# Fitting a minibinder to a spore coat protein U domain

An exposed β-strand edge poses a double chemical problem: its backbone needs hydrogen-bond partners, while the nonpolar side chains beside it need cover from water. The target here, a spore coat protein U domain-containing protein from Acinetobacter, offers such edges to a 72-residue minibinder. All structures and effects on binding below come from computation, not experiment.

Target sequence: MKKLFLFLSMLGISSVATAQYCSIDGFSSSELRLQSYQRSQAATSFNITCDKSYSILFNSQNLLSADGMSFVANGPDKLRTKLNLRGANNNLWGVPINQSAAQRQKYIIAVQLLDNPLNGFPAGTYTDQISVDIKF

Starting binder: QEIEPDGNAVYRIPPGEGRTVRFRLDAELNPDPNAPPESPAEAQLESRLEVAENGDDDAVAVMREMAAESQQ

Structure prediction before any mutation:
């Protein structure tokens, strides 16, 4: 008298969730710092690794137009800047850009001071803030 | 979620929520009264364009491109 117990172990369906993985690394500079002369420039760079397509939005607090015209400000005093980007499918600011999955896609943000700071601008700290929004 | 850049860090981007990177951009207008007058524009421009303190050659190349475009 032997009862065969059917060993019905719960086969844990390992949903191998294909882990969606996107990351940012490789910042070459933590801030952008212009010198006090006309056409002074600063740049930063970073990499995005993403196993899925994603949206990226380049913006600035003082953005004037999608071609990257902006300014640094100290109260009412403004010095015009030109923002430039590389690594995206287009170089529009303030507009979400669709990107394909890639390993270590490099992005570069560069800024140039357009106005001459010696032309009647008061001393002080002139600021803008650049944001990069990534979503997938 | 917002981060401030750190060159040695890897930041995960959460699905759906995403991530925001912010860079502060400033120009400090604080003329040194002892600085010499600006030298001829060509020599000064070339020395200003060689600001690759972080050592990123691609970033320097973009800056040189922008400088060339602004002189046309």
């Amino acid at each position: 008298m032997k009862k065969l117990f059917l060993f019905l172990s719960m086969l844990g369906i390992s949903s191998v969730a294909t882990a969606q993985y996107c990351s940012i690394d490789g910042f070459s500079s933590s801030e952008l710092r212009l010198q006090s002369y006309q056409r002074s420039q600063a740049a930063t760079s970073f990499n995005i690794t993403c196993d899925k397509s994603y949206s990226i939005l380049f913006n600035s607090q003082n953005l004037l137009s999608a071609d990257g015209m902006s300014f640094v400000a100290n109260g009412p005093d403004k010095l015009r800047t030109k923002l430039n980007l590389r690594g995206a499918n287009n170089n529009l600011w303030g507009v979400p850009i669709n990107q394909s999955a890639a390993q270590r896609q490099k992005y570069i943000i560069a800024v140039q001071l357009l106005d001459n700071p010696l032309n009647g601008f008061p001393a002080g700290t002139y600021t803008d803030q650049i944001s990069v929004d990534i979503k997938f | 979620q917002e981060i401030e850049p750190d060159g040695n860090a890897v930041y995960r981007i959460p699905p759906g929520e995403g991530r925001t990177v912010r860079f502060r951009l400033d120009a400090e207008l604080n003329p040194d009264p002892n600085a010499p007058p600006e030298s001829p524009a060509e020599a000064q421009l070339e020395s200003r364009l060689e600001v690759a303190e972080n050592g990123d050659d691609d970033a320097v190349a973009v800056m040189r491109e922008m400088a060339a475009e602004s002189q046309q």

The binder pairs two strands with the target's strands and lays two helices alongside. Each mutant is built on the current lead, the best design so far, and compared with it. Substitutions always refer to the binder.

## 1. Phe23Tyr + Leu49Phe

Were the binder to carry Phe23Tyr + Leu49Phe, how would it fare? Likely on par with the start, which remains the current lead. On the binder's second strand, Phe23 nestles among target Phe27, Thr44, Phe46, Ile109 and Ile130. The more polar tyrosine keeps the backbone bond to Ile130 but packs against only the first two. Binder position 49 makes no lasting contact either way.

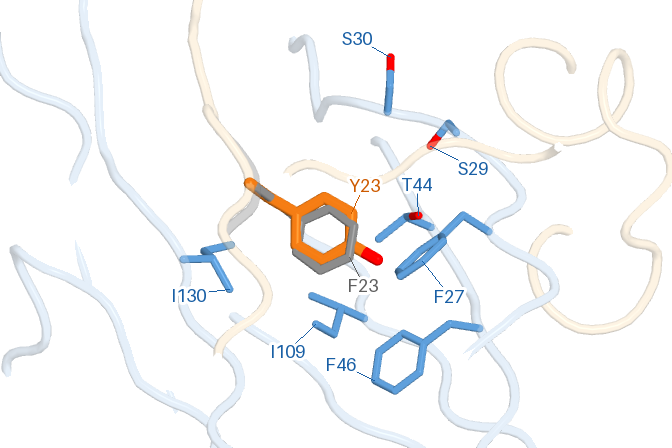
Phe23Tyr (old side chain gray, new orange) among target residues (blue) including Phe27, Thr44 and Ile130. These views use one predicted model apiece and draw its polar contacts as dashes; the description keeps to bonds found in a majority of the models.

## 2. Gly7Pro

How does Gly7Pro rate as a modification? Beneficial to predicted binding, and it is carried forward. The loop glycine grazes target Gly26 and Phe27, whereas proline grazes Phe27 and Ser30; binder Asn54 also loses its packing against target Ser28. These contacts do not explain the gain. Proline may stiffen the loop in a useful shape.

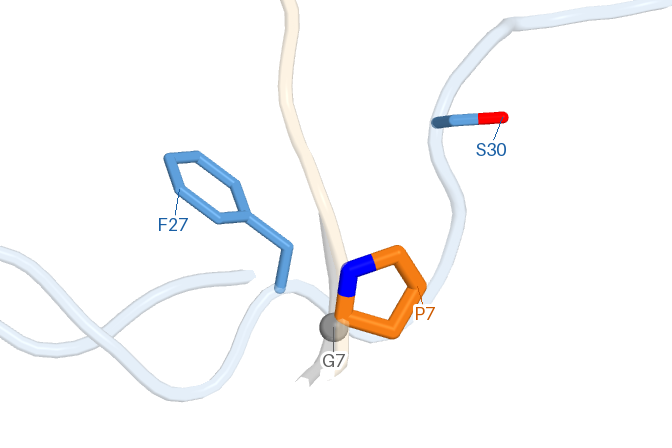
Gly7Pro beside target Phe27 and Ser30.

## 3. Ala67Gly

What should we expect Ala67Gly to do to binding strength? Probably nothing. Both residues only brush target Gln41 and Gln112 from the second helix, so the methyl group seems to contribute little.

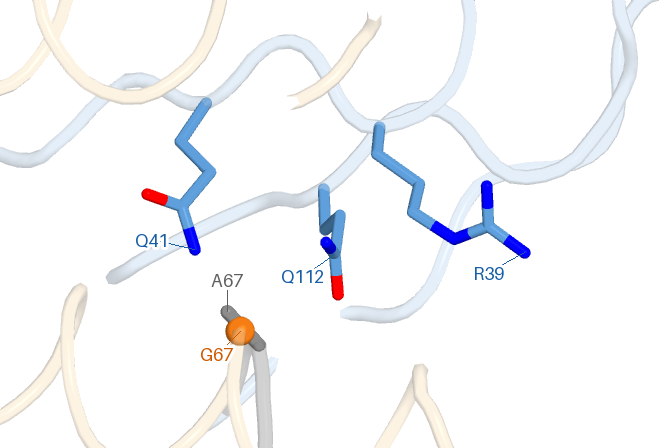
Ala67Gly near target Arg39, Gln41 and Gln112.

## 4. Gln71Glu

Would ordering Gln71Glu give a better binder? No, an equivalent one is predicted. Glutamate brings a negative charge toward target Arg39 but, like glutamine, scarcely reaches it.

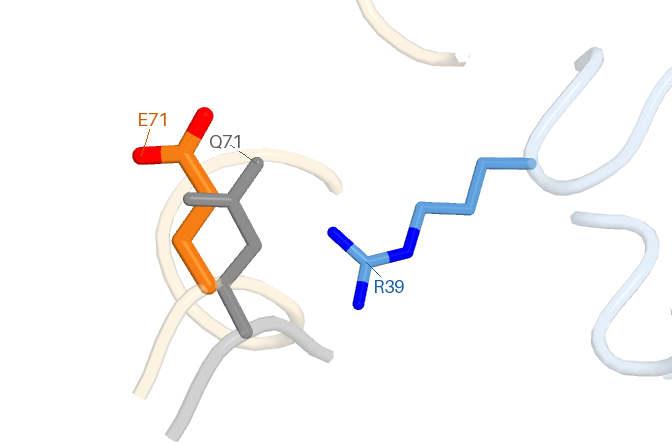
Gln71Glu with target Arg39.

## 5. Pro5Arg + Gln44Tyr

Does the Pro5Arg + Gln44Tyr mutant bind more tightly or more loosely? More loosely, by prediction, so it is set aside. Arginine retains proline's packing against target Phe27 and Ser30 and adds a hydrogen bond to the Ser30 backbone. In the first helix, tyrosine loses glutamine's bond to the backbone of target Arg39. Binder Val10, Ser47 and Asp56 also lose contacts. A looser loop or a disturbed helix could be responsible; neither substitution is tested alone.

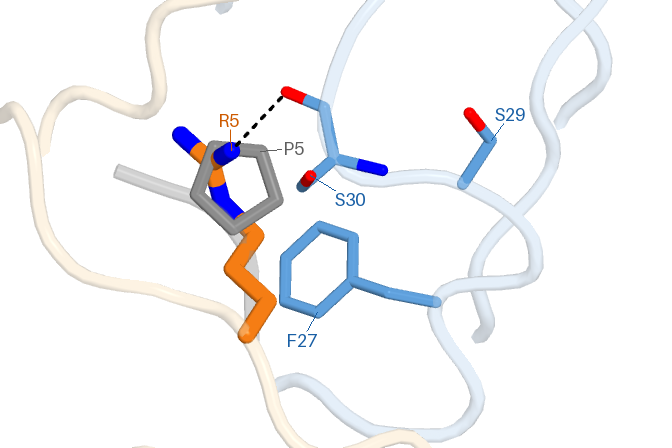
Pro5Arg beside target Phe27, Ser29 and Ser30.

## 6. Arg22Gly + Gln71Asp

How would a binder carrying Arg22Gly + Gln71Asp fare? Likely level with the current lead. Glycine gives up arginine's packing against target Gln129, while aspartate forms a salt bridge with target Arg39. The effects may cancel, or both may be small.

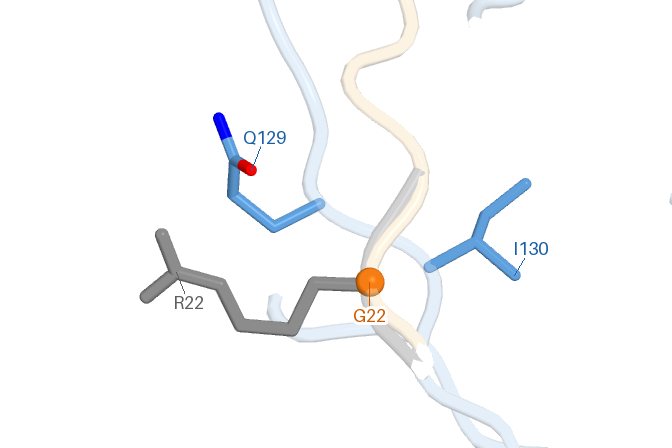
Arg22Gly with target Gln129 and Ile130.

## 7. Ile13Phe + Asn54Gln

How does Ile13Phe + Asn54Gln rate for binding? Neutral, most likely, and neither is kept. On the first strand, phenylalanine preserves isoleucine's contacts with target Cys22, Ile24, Ile134 and Phe136, but not Ser23. Nearby contacts shift, with binder Glu17 gaining a backbone bond to target Phe136. Glutamine, like asparagine, only skims target Ser28.

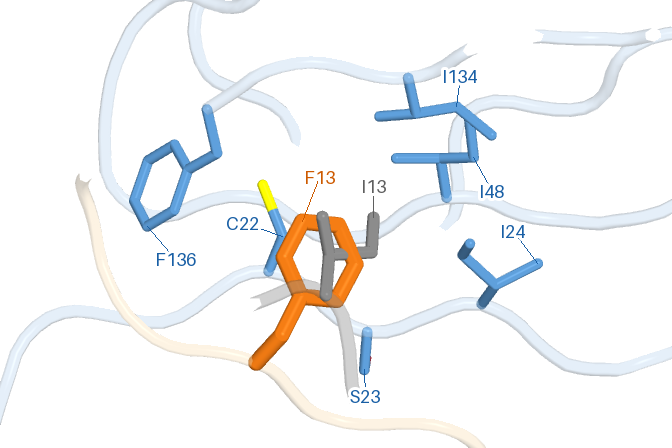
Ile13Phe among target Cys22, Ile24, Ile134 and Phe136.

## 8. Arg19His + Phe23Pro

What would Arg19His + Phe23Pro do to binding? Probably weaken it greatly. The original residues form backbone bonds with target Ile134 and Ile130, respectively. The mutant cannot be placed reliably, so its contacts are unknown. Proline is the natural suspect, lacking both an amide hydrogen for strand pairing and an aromatic ring, but histidine may share the blame.

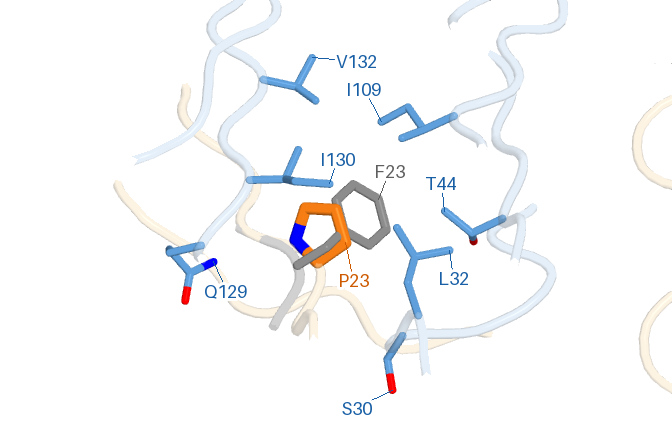
Phe23Pro with target Leu32, Thr44, Ile109 and Ile130.

## 9. Glu46Leu

Would Glu46Leu make a better binder? No, likely an equivalent one. Glutamate hardly meets target Gln35, whereas leucine rests against target Tyr37 and bonds to it through the backbone. Elsewhere, binder Ser70 gains a hydrogen bond and Asp56 loses one. New contacts need not bring a net gain.

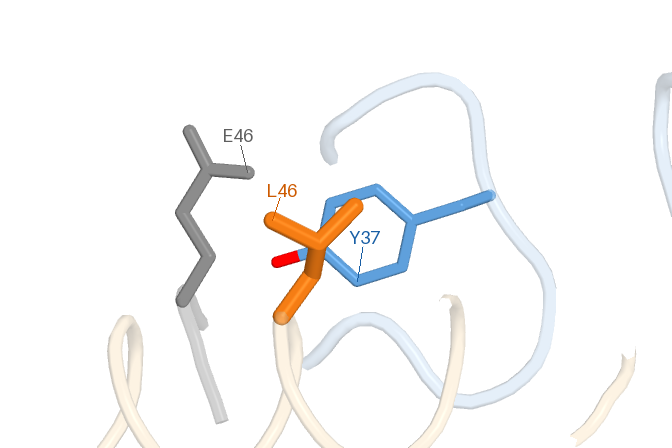
Glu46Leu beside target Tyr37, with the old binder overlaid on the new pose.

## 10. Pro40Ala

Does Pro40Ala tighten or loosen binding? Neither, in the model. Proline in the first helix lightly touches target Gln38, and alanine is similarly peripheral beside Tyr37 and Gln38. The ring appears dispensable here.

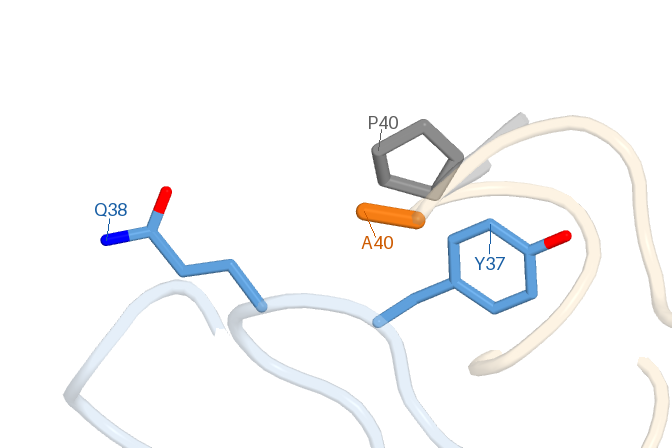
Pro40Ala near target Tyr37 and Gln38.

## 11. Ile3Leu + Asp26His

Were the binder to carry Ile3Leu + Asp26His, how would it compare? Likely on par with the current lead. Histidine replaces a like-charge approach to target Glu31 with a hydrogen bond, shifts packing from target Thr125 to Arg33, and keeps the backbone bonds to Leu32 and Leu34. The charge clash may therefore cost little. Binder position 3 merely trades a faint contact with target Phe27 for one with Ile24.

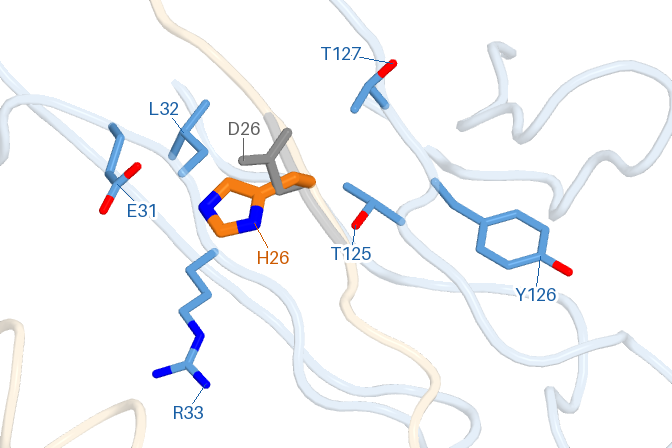
Asp26His among target Glu31, Leu32, Arg33 and Thr125.

## 12. Asp26Asn + Glu69Arg

How should Asp26Asn + Glu69Arg be rated? Most likely neutral for binding. Asparagine removes the negative charge near target Glu31 and preserves strand pairing, though packing against target Thr125 goes. Arginine meanwhile puts a positive charge near target Arg86, possibly exchanging one mild repulsion for another.

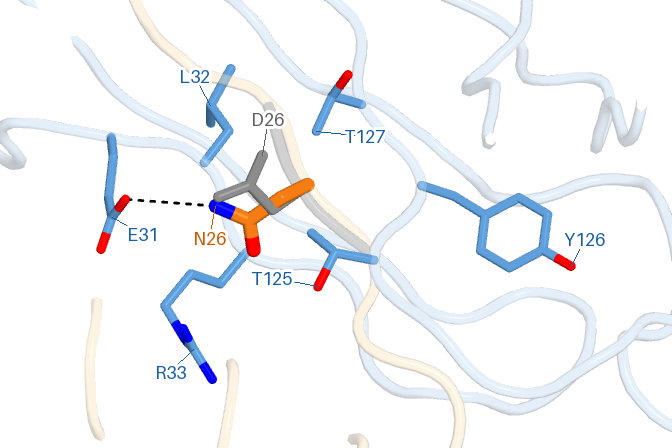
Asp26Asn with target Glu31, Leu32 and Thr125.

## 13. Ile13Phe + Asn54Arg

What is Ile13Phe + Asn54Arg expected to do to binding? Probably strengthen it, and both substitutions join the current lead. Phenylalanine sits much as in mutant 7. Where asparagine only skimmed target Ser28, arginine lies against Ser29 and hydrogen-bonds to the backbone of target Ala43. The two mutants differ only at position 54, which points to arginine, perhaps for its longer reach. Whether it needs phenylalanine alongside is untested.

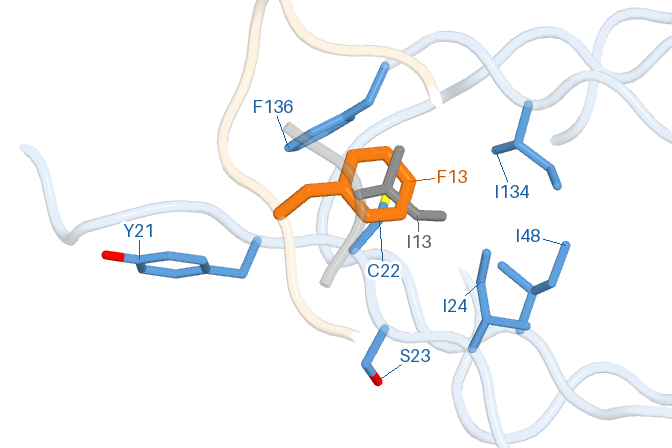
Ile13Phe beside target Tyr21, Cys22, Ile24 and Phe136.

## 14. Asp26Thr

Would ordering Asp26Thr improve on the current lead? No, the predicted binding is equivalent. Threonine removes the like charge near target Glu31 and keeps the backbone bonds to Leu32 and Leu34. Made alone, this substitution is cleaner evidence that the repulsion matters little.

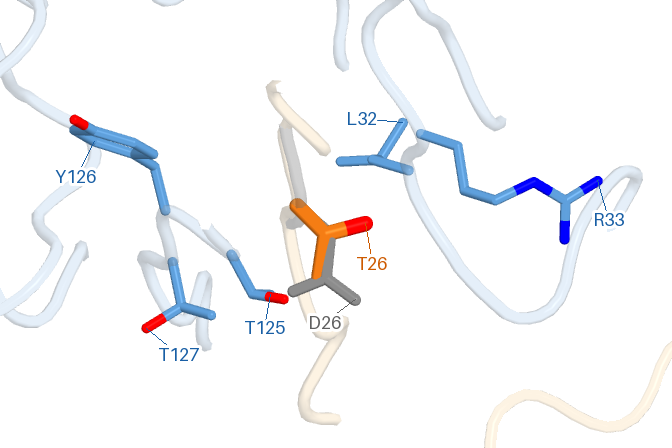
Asp26Thr near target Leu32, Arg33 and Thr125.

## 15. Glu38Val

Does the Glu38Val mutant bind more tightly or more loosely? More tightly, by prediction, and it becomes the current lead. Both loop residues lean against target Tyr37, so the contacts alone offer no explanation. A compact nonpolar side chain may suit that aromatic ring better than a carboxylate, which is costly to take out of water.

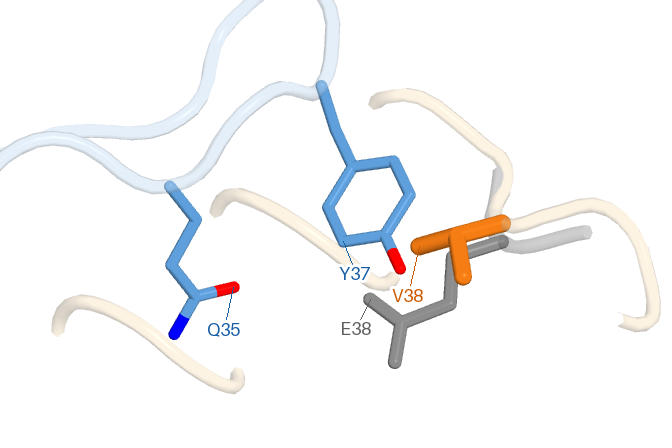
Glu38Val beside target Gln35 and Tyr37.

## 16. Phe13Leu + Arg48Ile

How would the binder fare with Phe13Leu + Arg48Ile? Likely about as well, so Phe13 stays. Leucine still meets target Cys22, Ile24 and Phe136 but loses Ile134, while isoleucine drops a glancing contact with target Gln41. Other contacts come and go. Binder position 13 seems to accept several bulky nonpolar shapes.

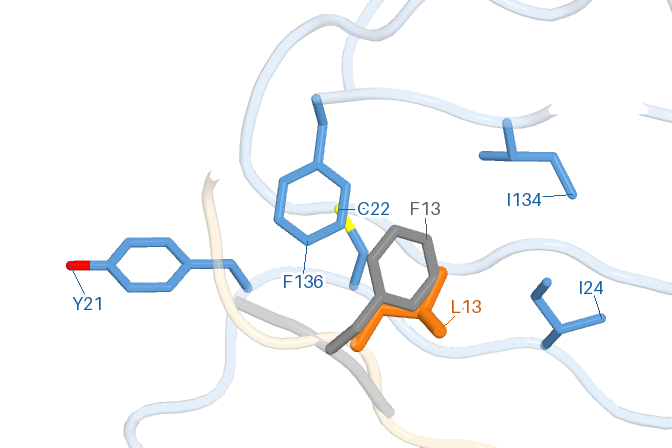
Phe13Leu among target Cys22, Ile24, Ile134 and Phe136.

## 17. Glu46Asn

How does Glu46Asn rate? Neutral for binding, most likely. Either residue just brushes target Gln35. Together with mutant 9, this suggests that the charge here is unimportant.

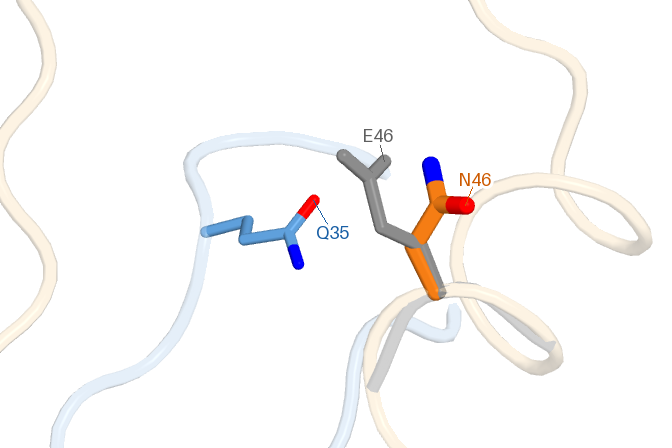
Glu46Asn near target Gln35.

## 18. Pro14His

What, if anything, would Pro14His do to binding? Probably nothing. Proline sits at the fringe of target Gln20 and Phe136. Histidine adds a hydrogen bond to the Gln20 backbone, while binder Arg12 loses its packing against target Ser23. The new bond may simply replace one with water.

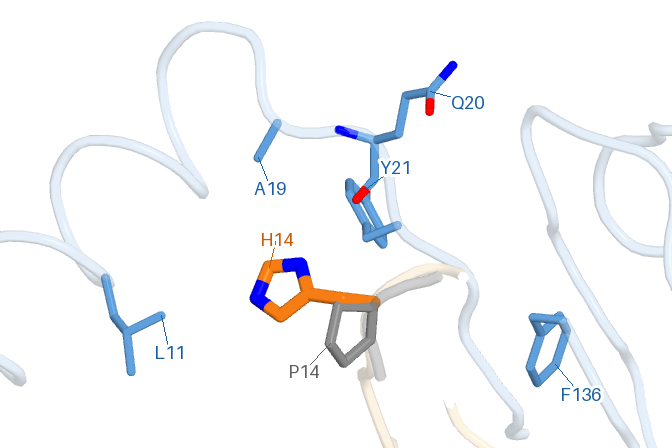
Pro14His beside target Gln20, Tyr21 and Phe136.

## 19. Thr20Ile

Would Thr20Ile deliver a better binder? No, a comparable one is expected. Threonine's hydrogen bond to target Asp133 gives way to packing against the same residue. Both side chains are β-branched and suit a strand, which may explain the tolerance.

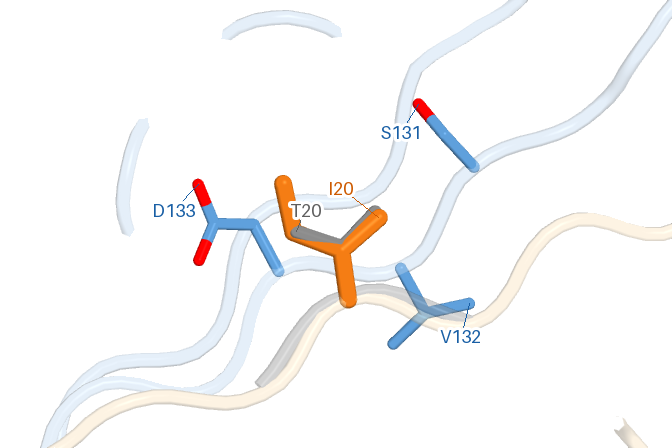
Thr20Ile with target Ser131, Val132 and Asp133.

## What the target wants

The best design carries Gly7Pro + Ile13Phe + Glu38Val + Asn54Arg. It is predicted to bind far better than the start, with a confidently modelled interface.

Final binder: QEIEPDPNAVYRFPPGEGRTVRFRLDAELNPDPNAPPVSPAEAQLESRLEVAERGDDDAVAVMREMAAESQQ

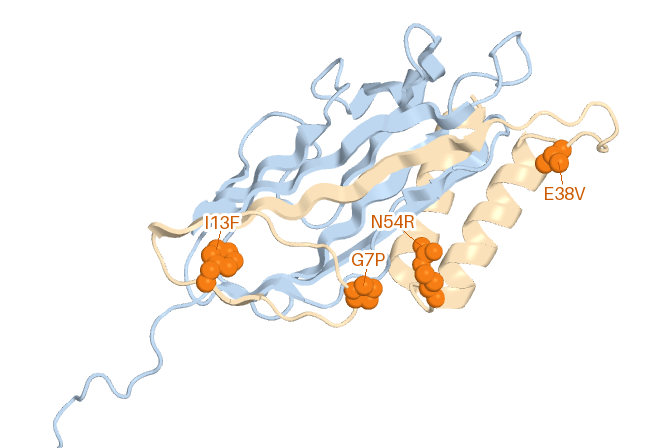
The final complex, with the target pale blue, the binder pale orange and side chains that differ from the start as orange spheres.

The predictions favor a binder that pairs its strands with the target's and covers the adjoining nonpolar surface with Val21, Phe23, Leu25, Leu29 and a bulky hydrophobe at position 13. Binder Met63 and Met66 add packing, while Asp56, Asp58 and Glu65 meet the positive charges of target Lys106 and Arg86. Most of these positions are never varied, so their roles rest on modelled contacts.

Around that core, the predictions favor proline at binder position 7, valine at 38 against target Tyr37, and arginine at 54 reaching the target backbone. They show little reward for adjusting charge at binder positions 26, 46 or 71. On the evidence of paired substitutions, they argue for keeping Pro5 and Gln44 and, above all, for an undisturbed second strand, with an aromatic residue at position 23 rather than proline.